Student: The target is UPF0102 protein HPTL_0758 from Hydrogenophilus, with this sequence: MPLSDSRTSATRLSSDSRTTGAHFENRAAQWCYDRGWTVIARNVRCRRGEIDIIALDGATLVFIEVRHRRSARYGSAVESVTPTKQQRLTAAIRYWLNGREGRQHAHRAMRCDLLAFTGTLETPEWIPNAFAPSPW

The starting minibinder is: MSREEKLEELEEILRLIEDVKSKNFPPTPWTILFKHDRAMRAMELIAELDPDSAEELRELRRMAREAGKYGESRQIKFLAKVIELIEEILGRR

Here is the predicted structure of the unmutated complex.
Amino acid sequence: MPLSDSRTSATRLSSDSRTTGAHFENRAAQWCYDRGWTVIARNVRCRRGEIDIIALDGATLVFIEVRHRRSARYGSAVESVTPTKQQRLTAAIRYWLNGREGRQHAHRAMRCDLLAFTGTLETPEWIPNAFAPSPW
Amino acid sequence: MSREEKLEELEEILRLIEDVKSKNFPPTPWTILFKHDRAMRAMELIAELDPDSAEELRELRRMAREAGKYGESRQIKFLAKVIELIEEILGRR
Repeated sequence: MPLSDSRTSATRLSSDSRTTGAHFENRAAQWCYDRGWTVIARNVRCRRGEIDIIALDGATLVFIEVRHRRSARYGSAVESVTPTKQQRLTAAIRYWLNGREGRQHAHRAMRCDLLAFTGTLETPEWIPNAFAPSPW
Repeated sequence: MSREEKLEELEEILRLIEDVKSKNFPPTPWTILFKHDRAMRAMELIAELDPDSAEELRELRRMAREAGKYGESRQIKFLAKVIELIEEILGRR
């Protein structure tokens, strides 16, 4: 059982999409910690959407989408941003910011980033400001 | 909600959005979205607190619709106008 092989550690987990998604979310959280960001919430859900990770990059509140694709052949991670995903992110961000925890951070500048993992690579492509909000 | 609770929420909203007037305000689209949401909530509270503001609130609602159409500088101008109205309501009570 290959527990520490860097090329296959992401794929040694079950092929179940839920299990694979949890693995890459954990790696994304670790990536945030390695950069000195503070992860303050994960897997925030409301009826209309979800946010994978919420973090602080210094004074800035960062909402993070985590994605995994099998290979770079499937296009760039930015090209897969859809209006439906923007709507779901917008709904979840509004939900969290109106809650008790989110109000503590409501004074901050905000952005929404993408961390995209390709294949079995352990280092994601980081795309800051990858998502605009849905129009209001 | 009591009148006092509405005024307290209006003060909180002011603190959350007033930095839009600062030269150091970094107007990312997500930052602007949240401040816009708070401004719209403030206008609801003002409508309940001060019926005499009805005409100004109608104009502000029109500005909000147009700001979304024309981009960030219009959105910042809308927010600045809402801030001015909040300050009037809080300063005149």

Tutor: Every structure and binding effect we discuss is a computational prediction, not a measurement.

Student: The first round puts L33S into the binder's second helix. Is any binding penalty predicted?

Tutor: None, and no bonus either. Leu33 lies against the target's Arg94, Pro133 and Trp136. Serine instead hydrogen-bonds to Arg94 and touches Pro135 and Trp136 as the pose shifts. Contacts gained and lost elsewhere may cancel out. The starting design remains the parent, the best so far, on which each variant is built.

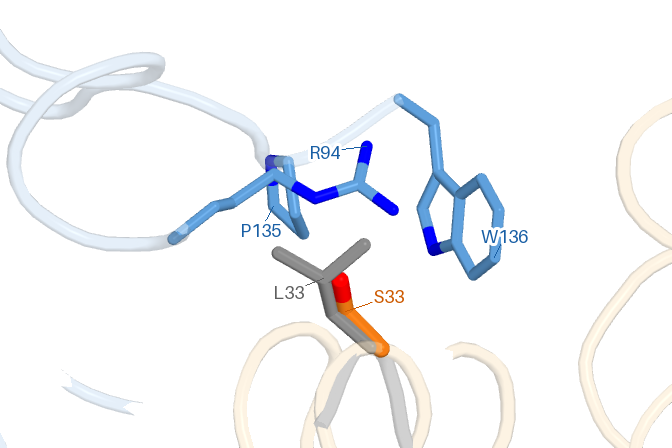
L33S near target Arg94, Pro135 and Trp136, with the old binder overlaid on the new pose, the old side chain gray, the new one orange and target residues blue. Throughout, dashed lines are the polar contacts of just the one model drawn; the text follows the consensus of the predictions, so the two can differ.

Student: Is modelled complex formation favoured or disfavoured by L16M/D19E/T28I?

Tutor: Strongly disfavoured, with no reliable placement on the target. In the parent, Leu16 rests on target Ala106 and His107, Asp19 has no lasting contact, and loop residue Thr28 hydrogen-bonds to the backbone of target Met110. Isoleucine lacks threonine's hydroxyl, which might matter, but the three effects cannot be separated.

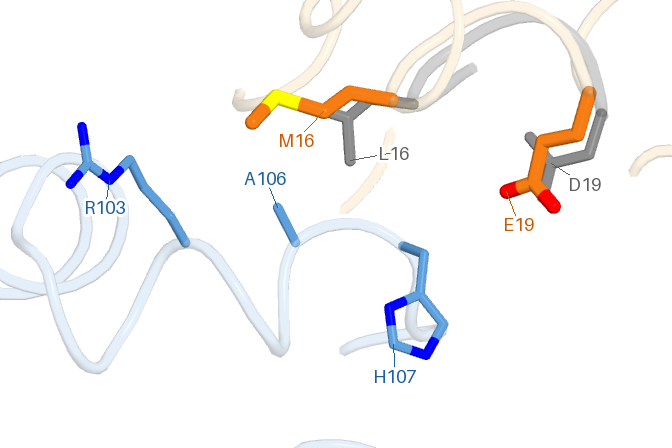
L16M and D19E with target Arg103, Ala106 and His107.

Student: Would the D19K variant be a stronger or a weaker candidate for binding?

Tutor: Weaker, the prediction suggests, and its position on the target becomes uncertain. The substitution reverses a charge in the first helix, but binder Asp19 has no consistent partner on the target, so the contacts don't explain the result.

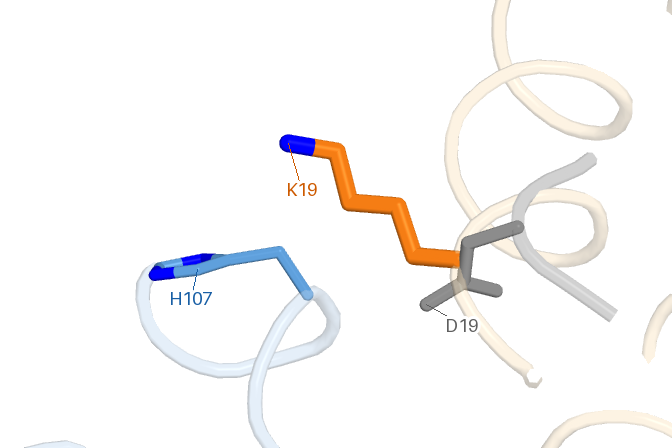
D19K with target His107.

Student: What is the expected outcome of L16F/F34L/D37E relative to the parent?

Tutor: Binding is likely much impaired, and no dependable arrangement emerges. Besides enlarging binder Leu16, this alters two contacts in the second helix: Phe34 sits against target Leu97, Ala106 and Met110, and Asp37 forms a salt bridge with target Arg94. Removing the ring or lengthening the acid could spoil the fit, though this round isolates neither.

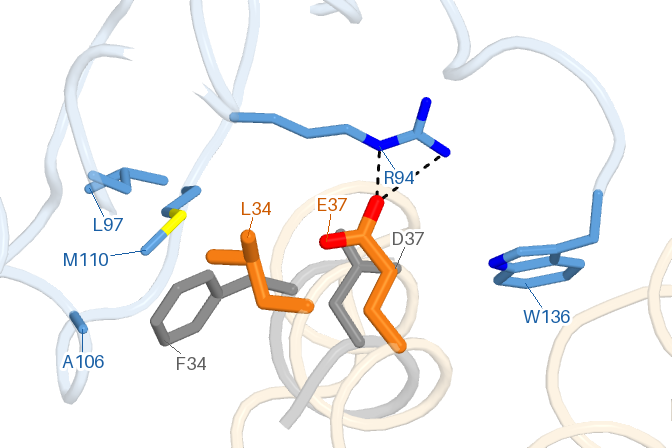
F34L and D37E with target Arg94, Leu97, Ala106, Met110 and Trp136.

Student: Does W30M carry any computed binding penalty?

Tutor: Yes, a large one. Trp30, early in the binder's second helix, nestles among target residues including Leu89, Ile93, Met110, Cys112 and Pro133, and hydrogen-bonds to the backbone of Phe131. Methionine is hydrophobic too, but has neither the broad ring nor its NH donor, which may be why the variant finds no convincing position.

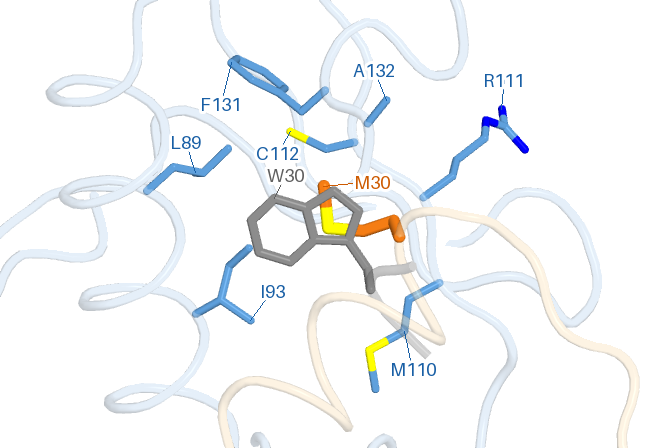
W30M with target residues including Leu89, Ile93, Met110, Cys112 and Phe131.

Student: Does W30F favour or disfavour the predicted complex?

Tutor: It disfavours it, though less severely than methionine does. The binding geometry is again uncertain. Phenylalanine keeps an aromatic face, but its ring is smaller and cannot donate a hydrogen bond to target Phe131. I infer that this site suits the size and chemistry of the whole indole.

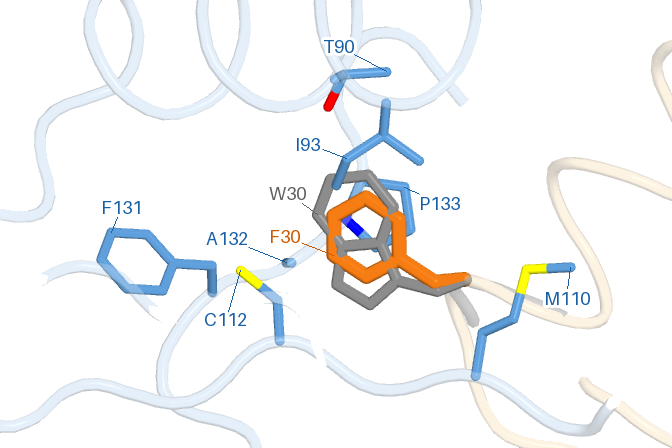
W30F with target residues including Ile93, Met110, Phe131 and Pro133.

Student: Is L33I expected to make a stronger or a weaker candidate?

Tutor: Neither; it seems equivalent, so the parent stays. Isoleucine meets the same target residues as leucine: Arg94, Pro133 and Trp136. Binder Leu16 and Phe34 each lose a little packing, but moving the side chain's branch point appears to be tolerated.

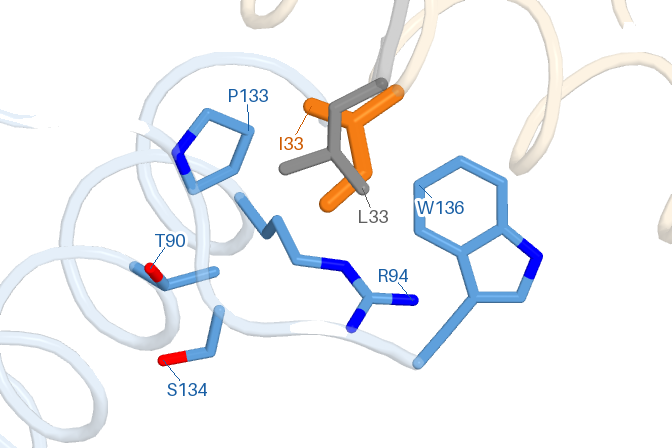
L33I with target Thr90, Arg94, Pro133, Ser134 and Trp136.

Student: How is L33A expected to bind compared with the parent?

Tutor: Likely better, and it becomes the new parent. Alanine keeps contact with target Pro133 and Trp136 while letting go of Arg94. Binder Trp30 and Phe34 now reach target Trp136, binder Gln75 leaves it, and binder Glu12 gains a salt bridge with target Arg103. Perhaps the small nonpolar side chain lets its neighbours settle more favourably.

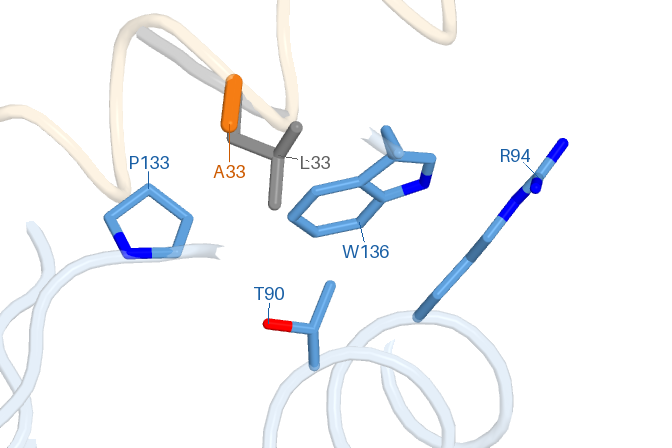
L33A with target Thr90, Arg94, Pro133 and Trp136.

Student: Any predicted penalty from L16D/A33T/D37A on that parent?

Tutor: Yes, a heavy one, and the binder can't be placed with confidence. Aspartate puts a charge where Leu16 touches target Ala106, and threonine adds a polar branch beside target Pro133 and Trp136. Removing binder Asp37 sacrifices its salt bridge to target Arg94 and its hydrogen bond to Trp136. Any of these could contribute.

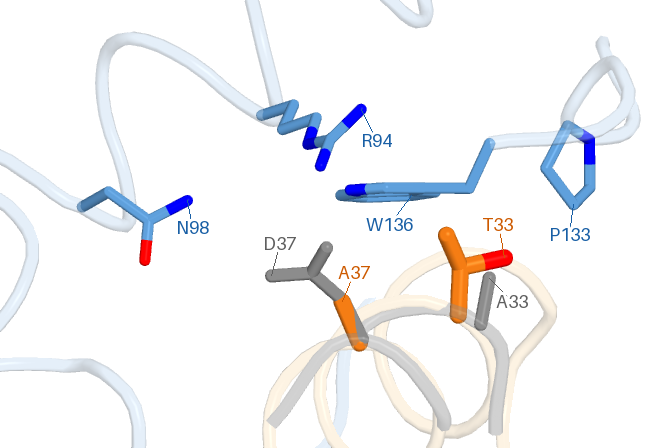
D37A and A33T, overlaid on the parent's pose, with target Arg94, Asn98, Pro133 and Trp136.

Student: Is complex formation computed to be favoured or disfavoured by D37Y?

Tutor: Sharply disfavoured, with no well-defined complex. Here binder Asp37 changes alone. Tyrosine is bulky and neutral, so it cannot replace the charge pairing with target Arg94. Lost attraction, crowding or both are plausible causes.

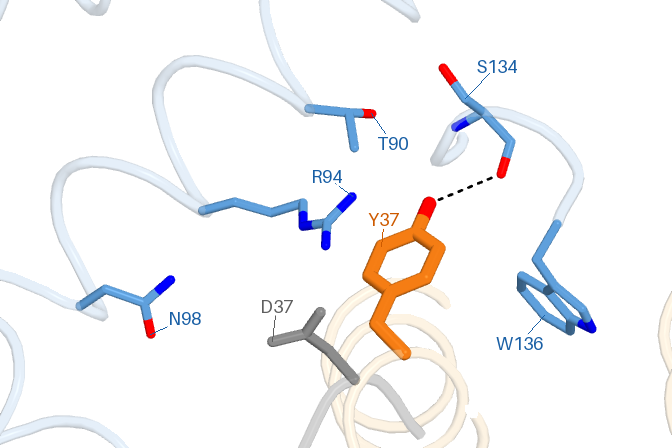
D37Y with target Thr90, Arg94, Asn98, Ser134 and Trp136.

Student: Would T31S give a stronger or a weaker candidate?

Tutor: Far stronger, by prediction, so it joins Ala33 in the parent. In the second helix, Thr31 hydrogen-bonds to the backbone of target Met110, whereas serine simply rests against that residue. Binder Thr28 gains contact with target Ala109, and Leu16 with target Arg103, while Phe34 trades target Met110 and Trp136 for Asn98. Dropping a methyl group may ease the fit enough to outweigh the lost hydrogen bond.

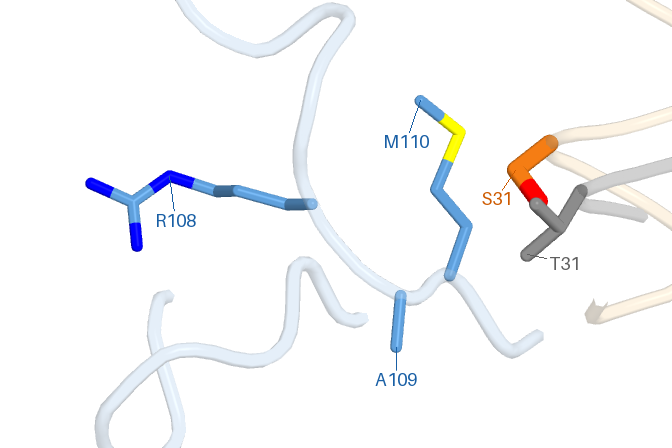
T31S with target Arg108, Ala109 and Met110.

Student: What should we expect of P26L relative to this parent?

Tutor: Binding is likely impaired. Pro26, in the loop before the binder's second helix, leans on target Ala109, which leucine only grazes. Binder Phe34 also loses target Asn98. Proline restricts the backbone, so it may hold this loop in a useful shape.

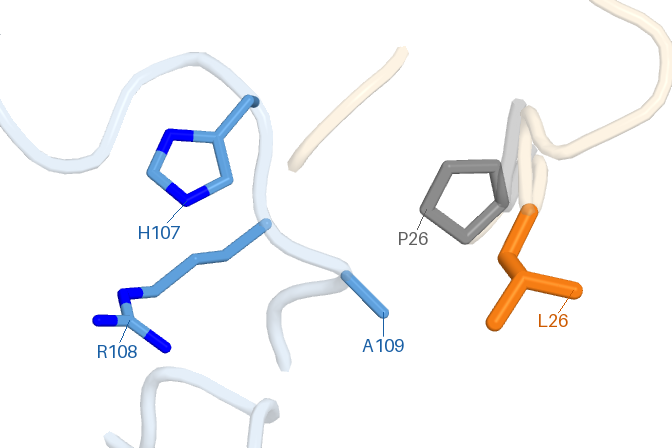
P26L with target His107, Arg108 and Ala109.

Student: Is there a modelled binding penalty from L7Y/L16N/A33L?

Tutor: None; it's a bonus, and all three carry forward. In the first helix, position 7 makes no sustained target contact as either residue, while position 16 moves from target Arg103 to Ala106. Restored Leu33 adds target Arg94 to its contacts with Pro133 and Trp136. Binder Glu12 and Phe34 now lie against target Arg103, although binder Arg38 loses its hydrogen bond to target Asn98. No single substitution can take the credit, especially as alanine outperforms leucine at position 33 in the starting design.

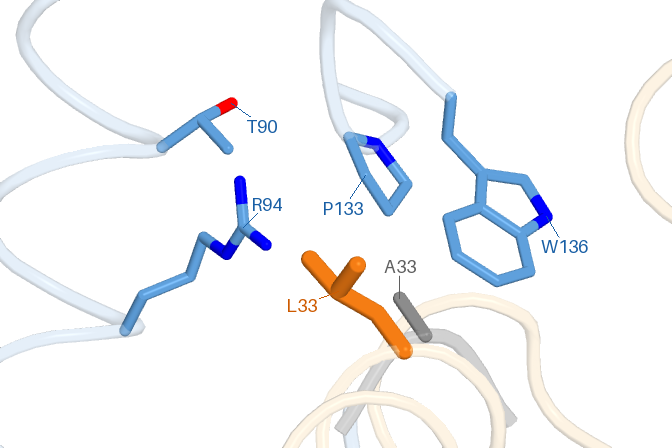
A33L with target Thr90, Arg94, Pro133 and Trp136.

Student: Does F34N favour or disfavour complex formation?

Tutor: It is predicted to disfavour it greatly. Binder Phe34 spans target Leu97, Arg103 and Ala106. Asparagine touches Leu97 and Met110 and hydrogen-bonds to the backbone of Ala106, while the salt bridge to target Arg103 passes from binder Glu12 to Glu9. A small amide probably cannot cover this largely nonpolar patch as the ring does.

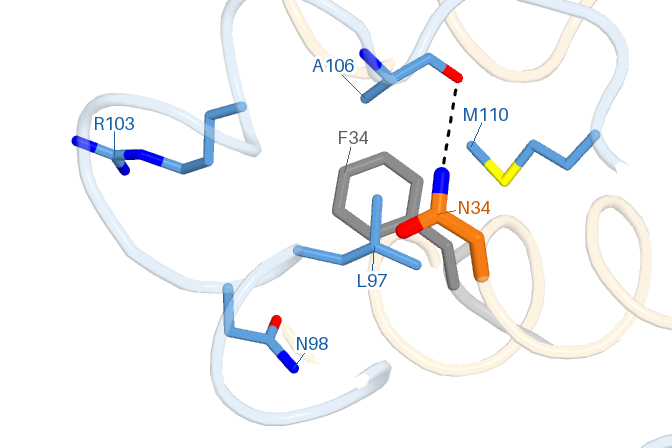
F34N with target Leu97, Asn98, Arg103, Ala106 and Met110.

Student: Would the L33W variant be a stronger or a weaker candidate?

Tutor: Much weaker, as modelled. Tryptophan keeps leucine's partners, reaches target Thr90 and adds hydrogen bonds with target Ser134 and Trp136. Elsewhere, however, binder Thr28, Phe34 and Lys35 lose contacts with target Ala109, Arg103 and Ala106, respectively. The large ring may gain local contacts by disturbing the rest of the interface.

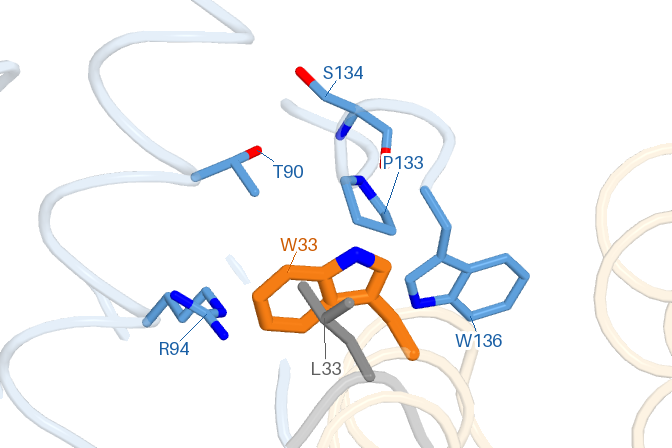
L33W with target Thr90, Arg94, Pro133, Ser134 and Trp136.

Student: What is the expected binding outcome of D37E against the parent?

Tutor: Likely far poorer. Glutamate keeps aspartate's salt bridge to target Arg94 and hydrogen bond to Asn98, and also presses against Arg94, while binder Arg38 loses contact with target Arg103. These changes hardly explain so large a drop, though the extra methylene may strain the geometry.

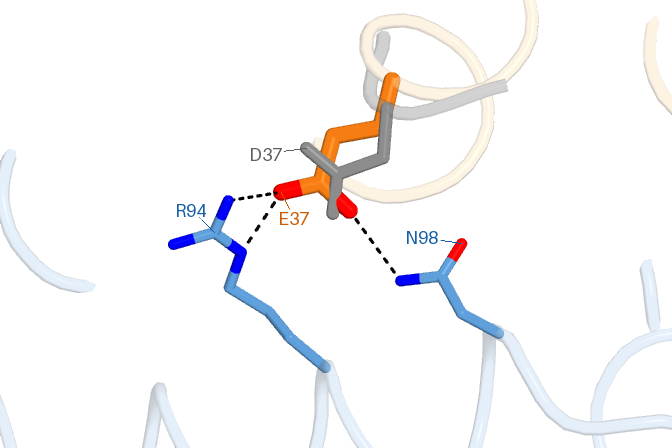
D37E with target Arg94 and Asn98.

Student: Which design comes out best overall?

Tutor: The one carrying L7Y/L16N/T31S, with position 33 back at leucine. It has a confidently modelled interface and is predicted to bind far better than the start.

Its sequence is: MSREEKYEELEEILRNIEDVKSKNFPPTPWSILFKHDRAMRAMELIAELDPDSAEELRELRRMAREAGKYGESRQIKFLAKVIELIEEILGRR

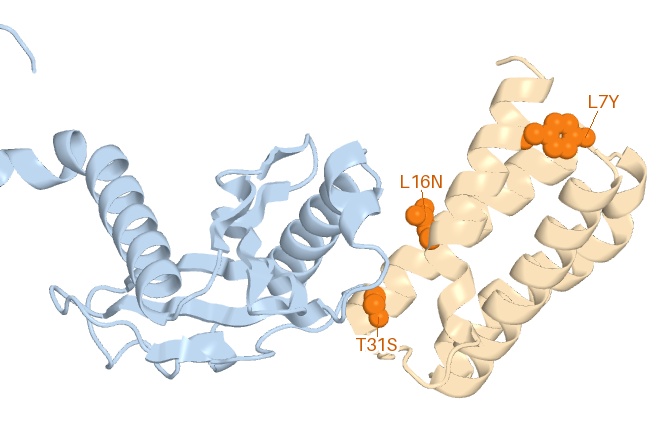
The final complex, with the target pale blue, the binder pale orange and the side chains changed by L7Y/L16N/T31S as orange spheres.

Student: So what does this target want from a binder?

Tutor: The predictions favour an interface carried by the binder's second helix and the loop before it. They favour tryptophan at 30, lying among target Ile93, Met110 and Pro133 and bonding to the Phe131 backbone; phenylalanine at 34, over target Leu97 and Ala106; and aspartate at 37, paired with target Arg94. Serine is preferred to threonine at 31, and proline to leucine at 26. Position 33 accepts small or medium side chains beside target Trp136. Binder Tyr7 and Asn16 are supported only as part of a combination.

The changes to avoid are shrinking binder Trp30, making Phe34 small and polar, lengthening or neutralising Asp37, and placing tryptophan at 33 or lysine at 19. In these predictions, an added hydrogen bond does not by itself signal better binding; the fit of the whole interface seems to matter more.